The target is a DUF3887 domain-containing protein from Prevotellaceae.

Target sequence: MHMLNTLAIGACVAFATMTAFSSCGDSHTAKSYAKEFMEGQMARADVDYITWSPLDSTKHLTDSALQVMRATAKKTRLVKPGTTYQAPTAKLNFISLRYAIDKDTLMATFYLDDKLTGIVGVKANPVVKP

Starting minibinder: SNKEKLIKILKKYLKFLKENKIKILSSDRELIAKVVDFGFEIEPHVLKLSPKYNELFLKEYGTVESVDEAIKFVEKVIKELEKEL

Here is the predicted structure of the unmutated complex.
């Protein structure tokens, strides 16, 4: 009984691992670009990386919306003034990160090109103030 | 449907904002973390909507500076989504 339950759990994990391995490869690549962008272009230091969303994709983010996102990131100083971005593709991958600096919990969503070669844009949840 | 799911999440968020407005004003860490959690839950549904809603969230929600502004925005979006059901 105990061994059968262990084997059944192991089989489920192996199947999920094979499926997740395909996703984990892309997800790992996306996280690596996002961390590099976080520490470089966003100049975040001493980041506590808490939770990543699954990697997902959309075709619904237009070039116009992306330009708004890039302008907002600059205006709100989410990124450095001279930040450069990867060129967009029609399909964009995205992944969200919950992180902390000191005691402040924050979120950012990173957008990547279809082939996961760089960061196309970033947005943060707004700070809700009194 | 995606719209129906998003409406449910937005209504939960709206209730949360209204009930906790005063404590959010005092920068309660746990409540701010919940604002972030709602953002995590909302994001994928918005990205599956038409470009209109993506731009609306970027332009209006991205520049919200108060709990009252967040409440007004969420009420507006719920109303618009419900008209489209």
């Amino acid at each position: 009984m105990h061994m059968l339950n262990t084997l059944a759990i192991g089989a489920c994990v192996a199947f999920a691992t094979m499926t997740a391995f395909s996703s984990c490869g892309d997800s790992h690549t996306a996280k690596s670009y996002a961390k590099e962008f976080m520490e470089g272009q966003m100049a975040r230091a001493d980041v506590d990386y808490i939770t990543w969303s699954p990697l997902d994709s959309t075709k619904h983010l237009t070039d116009s919306a992306l330009q708004v996102m890039r302008a907002t990131a600059k205006k709100t100083r989410l990124v450095k003034p001279g930040t450069t971005y990867q060129a967009p593709t029609a399909k964009l991958n995205f992944i969200s990160l919950r992180y902390a600096i000191d005691k402040d919990t924050l979120m950012a969503t990173f957008y990547l090109d279809d082939k996961l070669t760089g960061i196309v844009g970033v947005k943060a949840n707004p700070v809700v103030k009194p | 449907s995606n719209k129906e799911k998003l409406i449910k999440i937005l209504k939960k968020y709206l209730k949360f904002l209204k009930e906790n407005k005063i404590k959010i004003l005092s920068s309660d860490r746990e409540l701010i973390a919940k604002v972030v959690d709602f953002g995590f839950e909302i994001e994928p549904h918005v990205l599956k909507l038409s470009p209109k809603y993506n731009e609306l969230f970027l332009k209006e929600y991205g520049t919200v500076e108060s709990v009252d502004e967040a409440i007004k925005f969420v009420e507006k979006v719920i109303k618009e989504l419900e008209k489209e059901l």

All structures and binding effects here were computed, with none measured in the lab.

Trial 1 changed L to F at position 47, in the binder's second helix. L47 had rested against target F94 and Y111, with a backbone hydrogen bond to target T58. With F engineered in, the target was predicted to find the binder a looser partner. The variant could not be placed reliably, perhaps because the ring was too bulky beside those aromatics, and the edit was dropped.

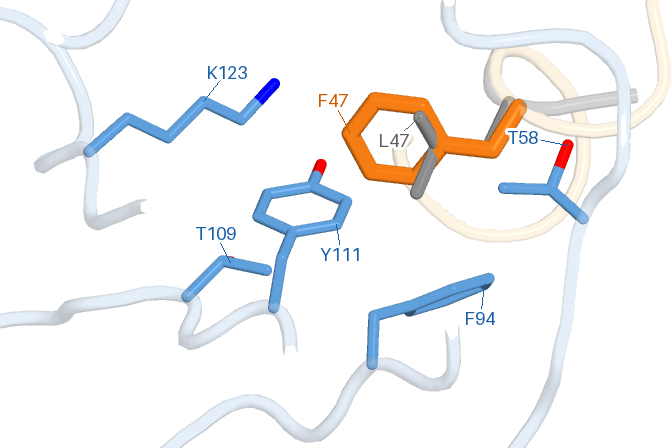
L to F at position 47 near target T58, F94 and Y111, with the old side chain gray, the new one orange and target residues blue. The close-ups each come from a single predicted structure, whose polar contacts are dashed; the text follows the consensus of the predictions, so the two can differ.

Trial 2 changed S to W at position 66, in the fourth helix, where serine only grazed target V128. This variant's predicted binding was stronger than that of the starting design. W66 lay against target P130, and a broad ring probably covered this nonpolar part of the target's tail better than serine could. The edit was kept.

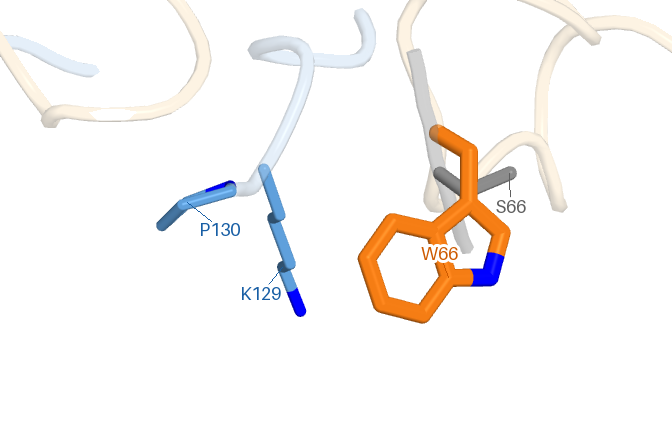
S to W at position 66, with target K129 and P130.

Trial 3 changed K to R at position 48, in the second helix. K48 had formed a salt bridge with target D56 and a hydrogen bond to the backbone of target S57. Adding arginine was expected to weaken binding relative to the best design so far. The salt bridge survived, but the S57 bond disappeared and binder I24 left target V128, although binder N54 gained a bond to the target's H60 backbone. Charge alone seemed insufficient, so lysine's shape may have mattered too.

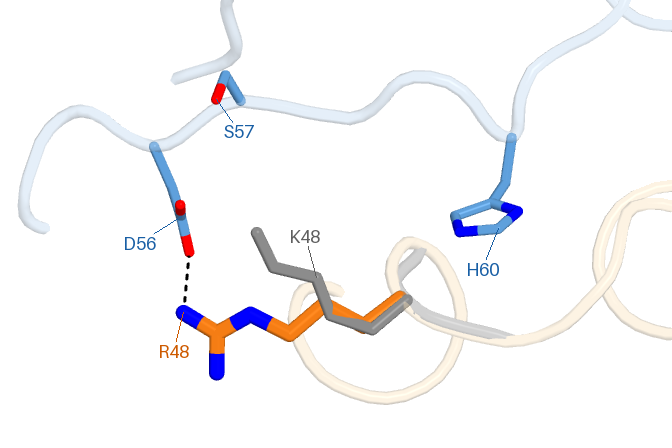
K to R at position 48, with target D56, S57 and H60.

Trial 4 changed A to L at position 33, a second-helix residue that brushed target R98 and T105. For leucine, predicted binding was far lower. No dependable bound arrangement emerged, which suggested that the helix ran too close to the target's strands here to admit a larger side chain.

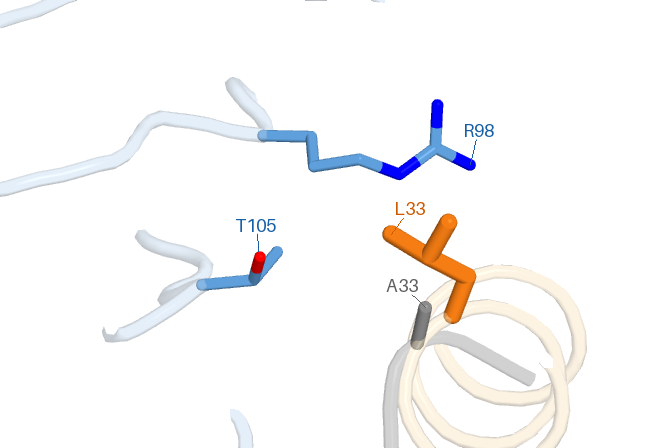
A to L at position 33, with target R98 and T105.

Trial 5 changed Y to V at position 13, in the first helix, where tyrosine had no consistent target contact. The computed call was that binding went down, and the complex became uncertain. No direct contact explained this, though the large ring may have supported the binder's own fold.

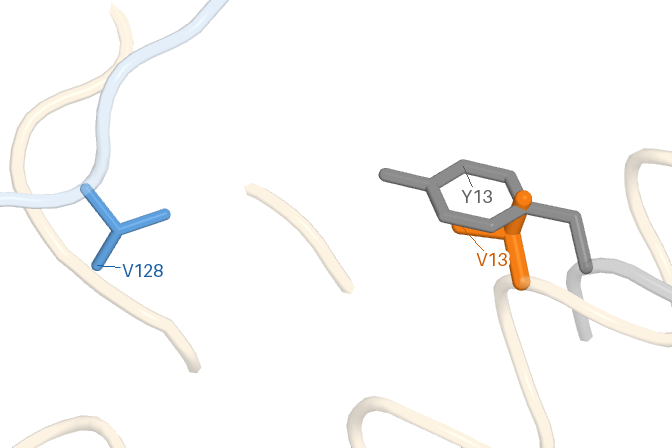
Y to V at position 13, with target V128.

Trial 6 changed L to F at position 49, in the loop after the second helix, where leucine only skimmed target H60. With this edit, the binder was modelled as a looser partner. F49 made equally little contact, and binder K48 gained some packing against target D56. The contacts did not account for the decline, and leucine stayed.

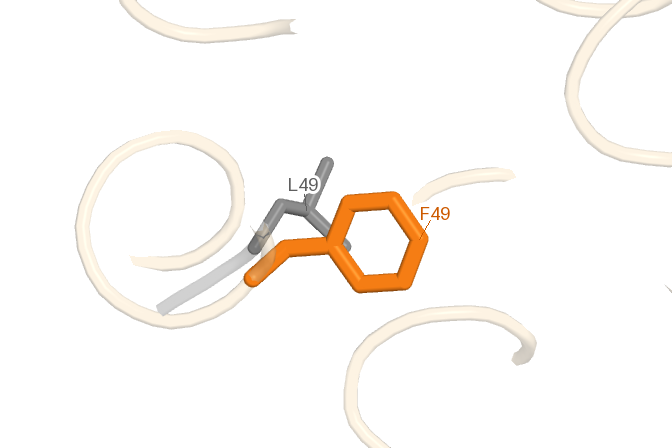
L to F at position 49, with no target residue near enough to draw.

Trial 7 combined I to L at position 24, in the first helix, with V to E at position 64, in a loop. I24 had touched target V128, while V64 had no lasting contact. The pair's predicted binding was stronger than that of the best design so far, and both edits were carried forward.

Neither new residue steadily touched the target. Elsewhere, binder N54 bonded to the target's H60 backbone, binder F57 met target K123, and binder E60 formed a salt bridge with target K75. Binder K59 and V67 lost their contacts with target V68 and V128, respectively. The benefit may have been indirect, and neither edit could be credited alone.

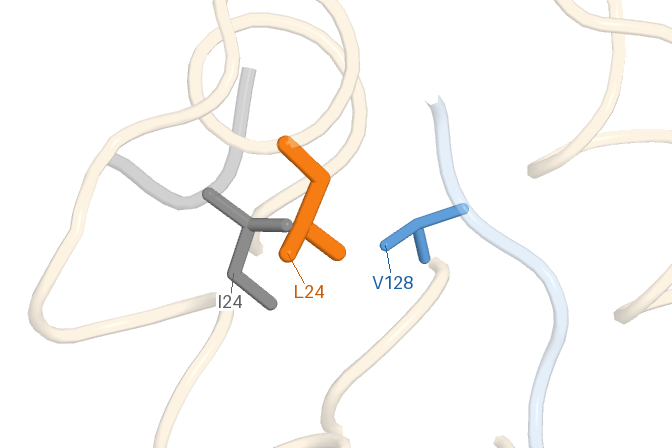
I to L at position 24, with target V128.

Trial 8 changed K to F at position 48, replacing the lysine that held target D56 and the S57 backbone. Adding phenylalanine was expected to make binding much weaker. The variant had no trustworthy placement on the target. A ring can supply neither of lysine's polar interactions, which probably made it a poor neighbor for aspartate.

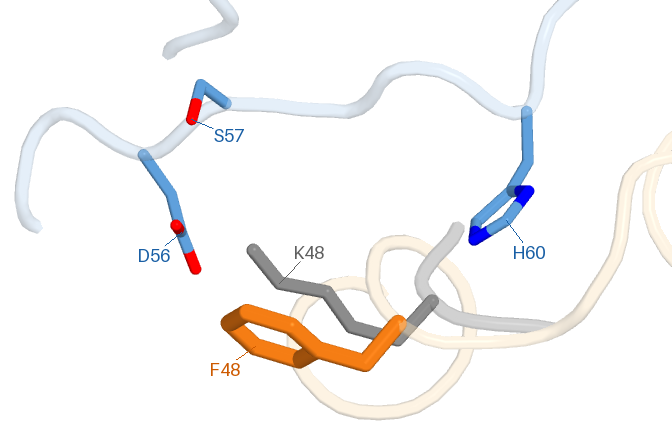
K to F at position 48, with the variant laid onto the earlier design's pose near target D56, S57 and H60.

Trial 9 changed L to N at position 47, where leucine still contacted target F94 and Y111 and bonded through its backbone to target T58. For asparagine, predicted binding was higher, and the edit was kept.

N47 preserved those contacts and added a hydrogen bond to target Y111. Binder Y13 and V35 also gained backbone partners in target V127 and N125, respectively, while the N54 and F57 contacts from trial 7 lapsed. Taken with trial 1, this suggested a snug site suited to a compact side chain that could pair with the tyrosine hydroxyl.

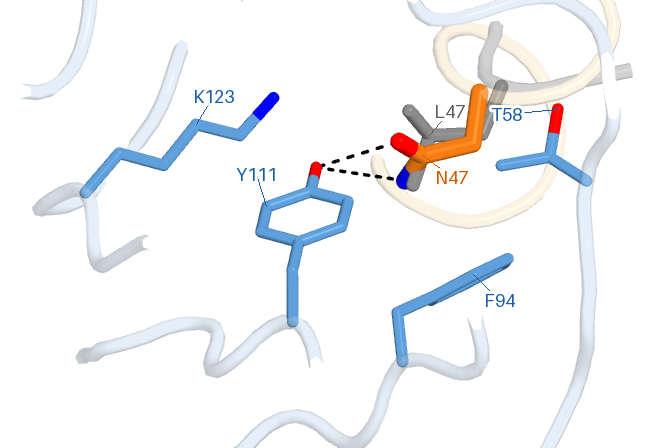
L to N at position 47, with target T58, F94, Y111 and K123.

Trial 10 changed K to M at position 48, where lysine now touched target F94 as well as pairing with D56. The prediction was that binding fell sharply. M48 found no stable contact, the binder shifted, and binder Y13 and A33 lost target V127 and T105. Methionine resembles lysine in shape but lacks its charge. The uncharged replacements both fared far worse while arginine cost less, pointing to the salt bridge as an anchor.

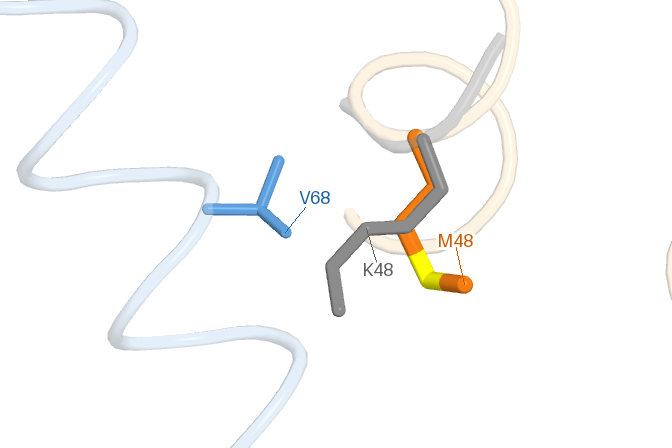
K to M at position 48, with the old binder laid onto the new pose and target V68 drawn.

Trial 11 changed R to A at position 29, in the second helix. R29 had lain against target K103, bonded to its backbone and formed a salt bridge with target D104. With alanine in place, the target was predicted to find an essentially unchanged partner. A29 made no regular contact, and binder Y13 and A33 lost theirs, but binder N54 gained hydrogen bonds to target Y111 and K123. Either these compensated or arginine's contacts were worth little. R29 stayed.

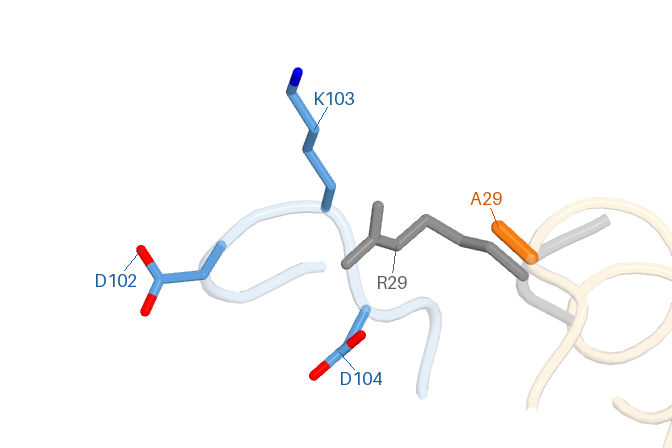
R to A at position 29, with target D102, K103 and D104.

Trial 12 changed R to Y at position 29, again replacing the partner of target K103 and D104. Computed binding was on par with that of the best design so far. Y29 retained packing against K103 without the polar bonds, and binder F57 reached target V127. Those bonds again looked dispensable, perhaps because water competes for them at an exposed loop. The edit was not adopted.

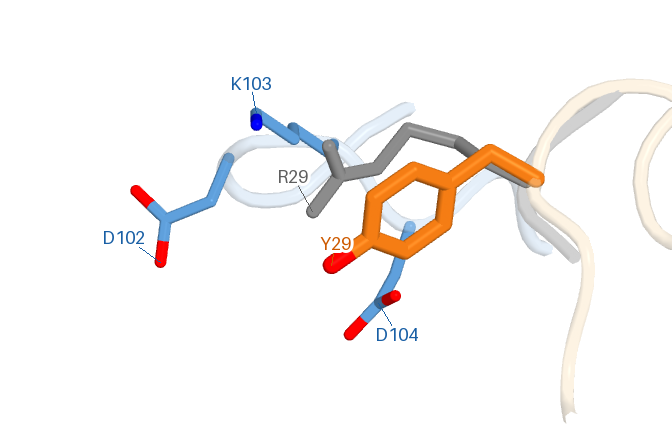
R to Y at position 29, with target D102, K103 and D104.

Trial 13 combined R to S at position 29 with E to R at position 60, in a binder loop. R29 had engaged target K103 and D104, while E60 had touched target T76 and paired with target K75. Adding both was expected to make little difference to binding.

S29 had no persistent contact, and R60 turned to target V127 and V128, bonding to their backbone. Binder P44 and W66 picked up target F94 and K129, respectively. Gains and losses may have balanced, but the edits' separate effects were unknown and neither was kept.

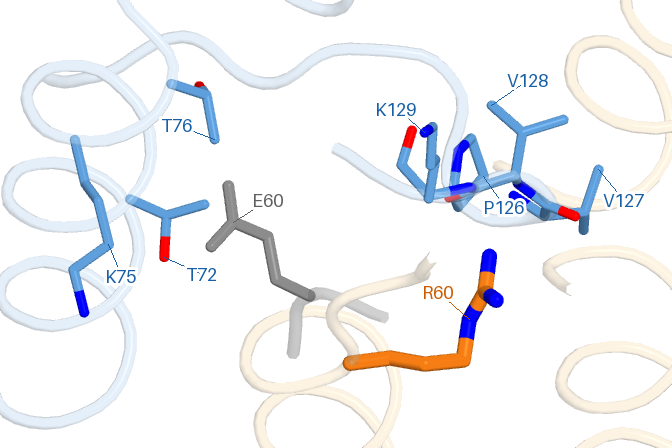
E to R at position 60, with target K75, T76, V127 and V128 among the residues drawn.

Trial 14 changed L to I at position 58, in the third helix. L58 had sat against target A65, V68, M69 and K123. For isoleucine, modelled binding was higher, and the edit was carried forward. I58 held the three nonpolar residues and let go of K123. Its branching may have fitted that face of the target's helix better, though no new contact explained the gain.

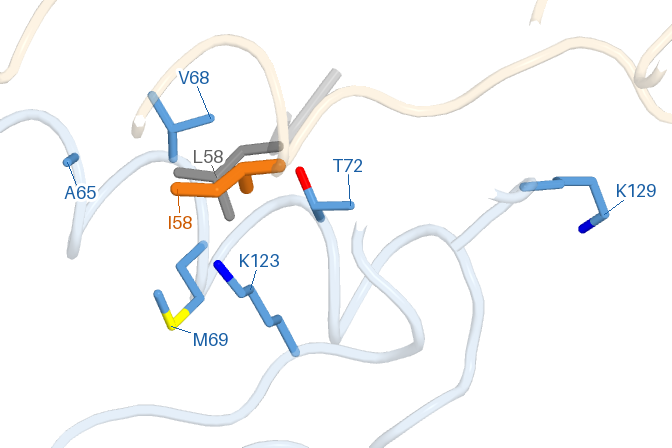
L to I at position 58, with target A65, V68, M69 and K123.

Trial 15 changed G to Q at position 62, a loop glycine in faint contact with target K129. The computed call was that binding went down. Q62 reached target T76, and binder K48 regained its bond to the target's S57 backbone, so the contacts offered no explanation. The loop may have needed a backbone shape that glycine adopts more easily.

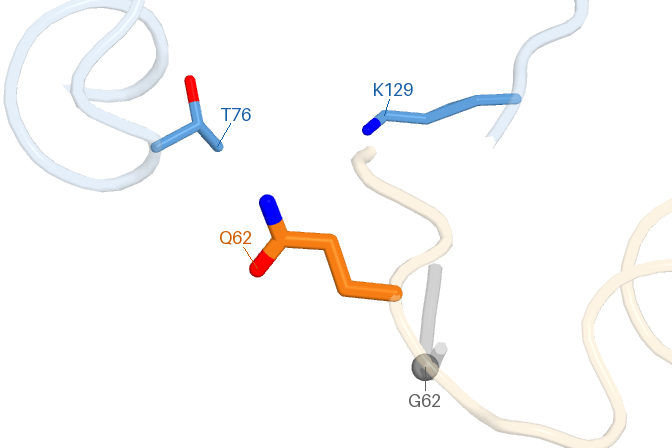
G to Q at position 62, with target T76 and K129.

Trial 16 combined G to D at position 39, in the second helix, with P to D at position 51, in the third. G39 had lightly touched target M107 and N125 through V127, and P51 had rested on target T62. With both edits, the binder was predicted to be a looser partner, and both were dropped.

D39 met target N125, D51 hydrogen-bonded to target T62, and binder K48 and Y61 gained contacts. However, binder Y13 lost its packing on target V127, binder V35 its bond to target N125, and binder V36 its contact with target M107. Crowding at position 39 was plausible, but the edits were not tested separately.

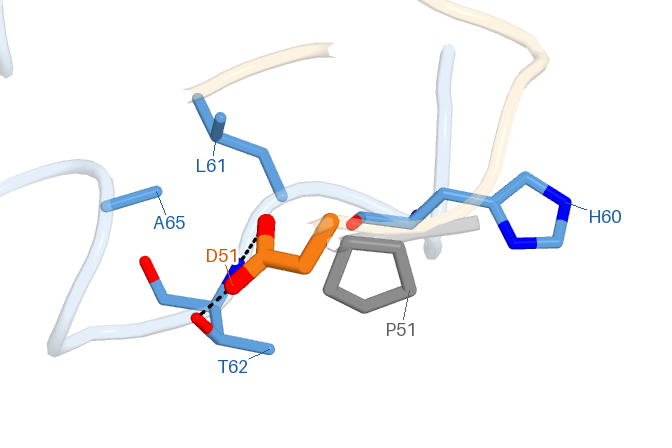
P to D at position 51, with target H60, L61, T62 and A65.

The overall best came from trial 14 and carried L24, N47, I58, E64 and W66. Its predicted binding was far better than the starting design's, with a confidently modelled interface.

Final sequence: SNKEKLIKILKKYLKFLKENKIKLLSSDRELIAKVVDFGFEIEPHVNKLSPKYNELFIKEYGTEEWVDEAIKFVEKVIKELEKEL

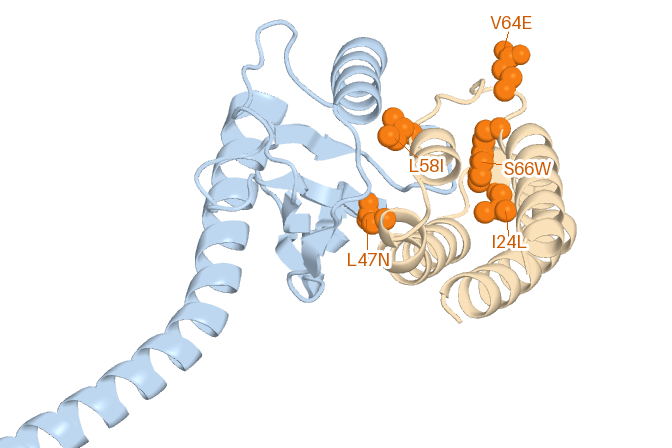
The whole final complex, with the target pale blue, the binder pale orange and side chains that differ from the start as orange spheres.

Overall, the predictions favored a second helix lying close along the target's strands. Binder V36 and F40 supplied nonpolar packing around target R98 and M107, while binder D37 and E43 paired with target R98 and K123, although none of these was edited. Along that helix, the favored choices were a small residue at 33, a compact hydrogen-bonding asparagine at 47 for target Y111, and lysine at 48 for target D56. Beyond it, they were isoleucine at 58 against target A65, V68 and M69, and tryptophan at 66 against the target's tail. L24 and E64 were supported only as a pair, and position 29 was tolerant.

The predictions argued against extra bulk at binder positions 33, 47 and 49, against replacing Y13 with valine or G62 with glutamine, and against aspartates at 39 and 51 together. Removing the positive charge at 48 was among the costliest changes to predicted binding.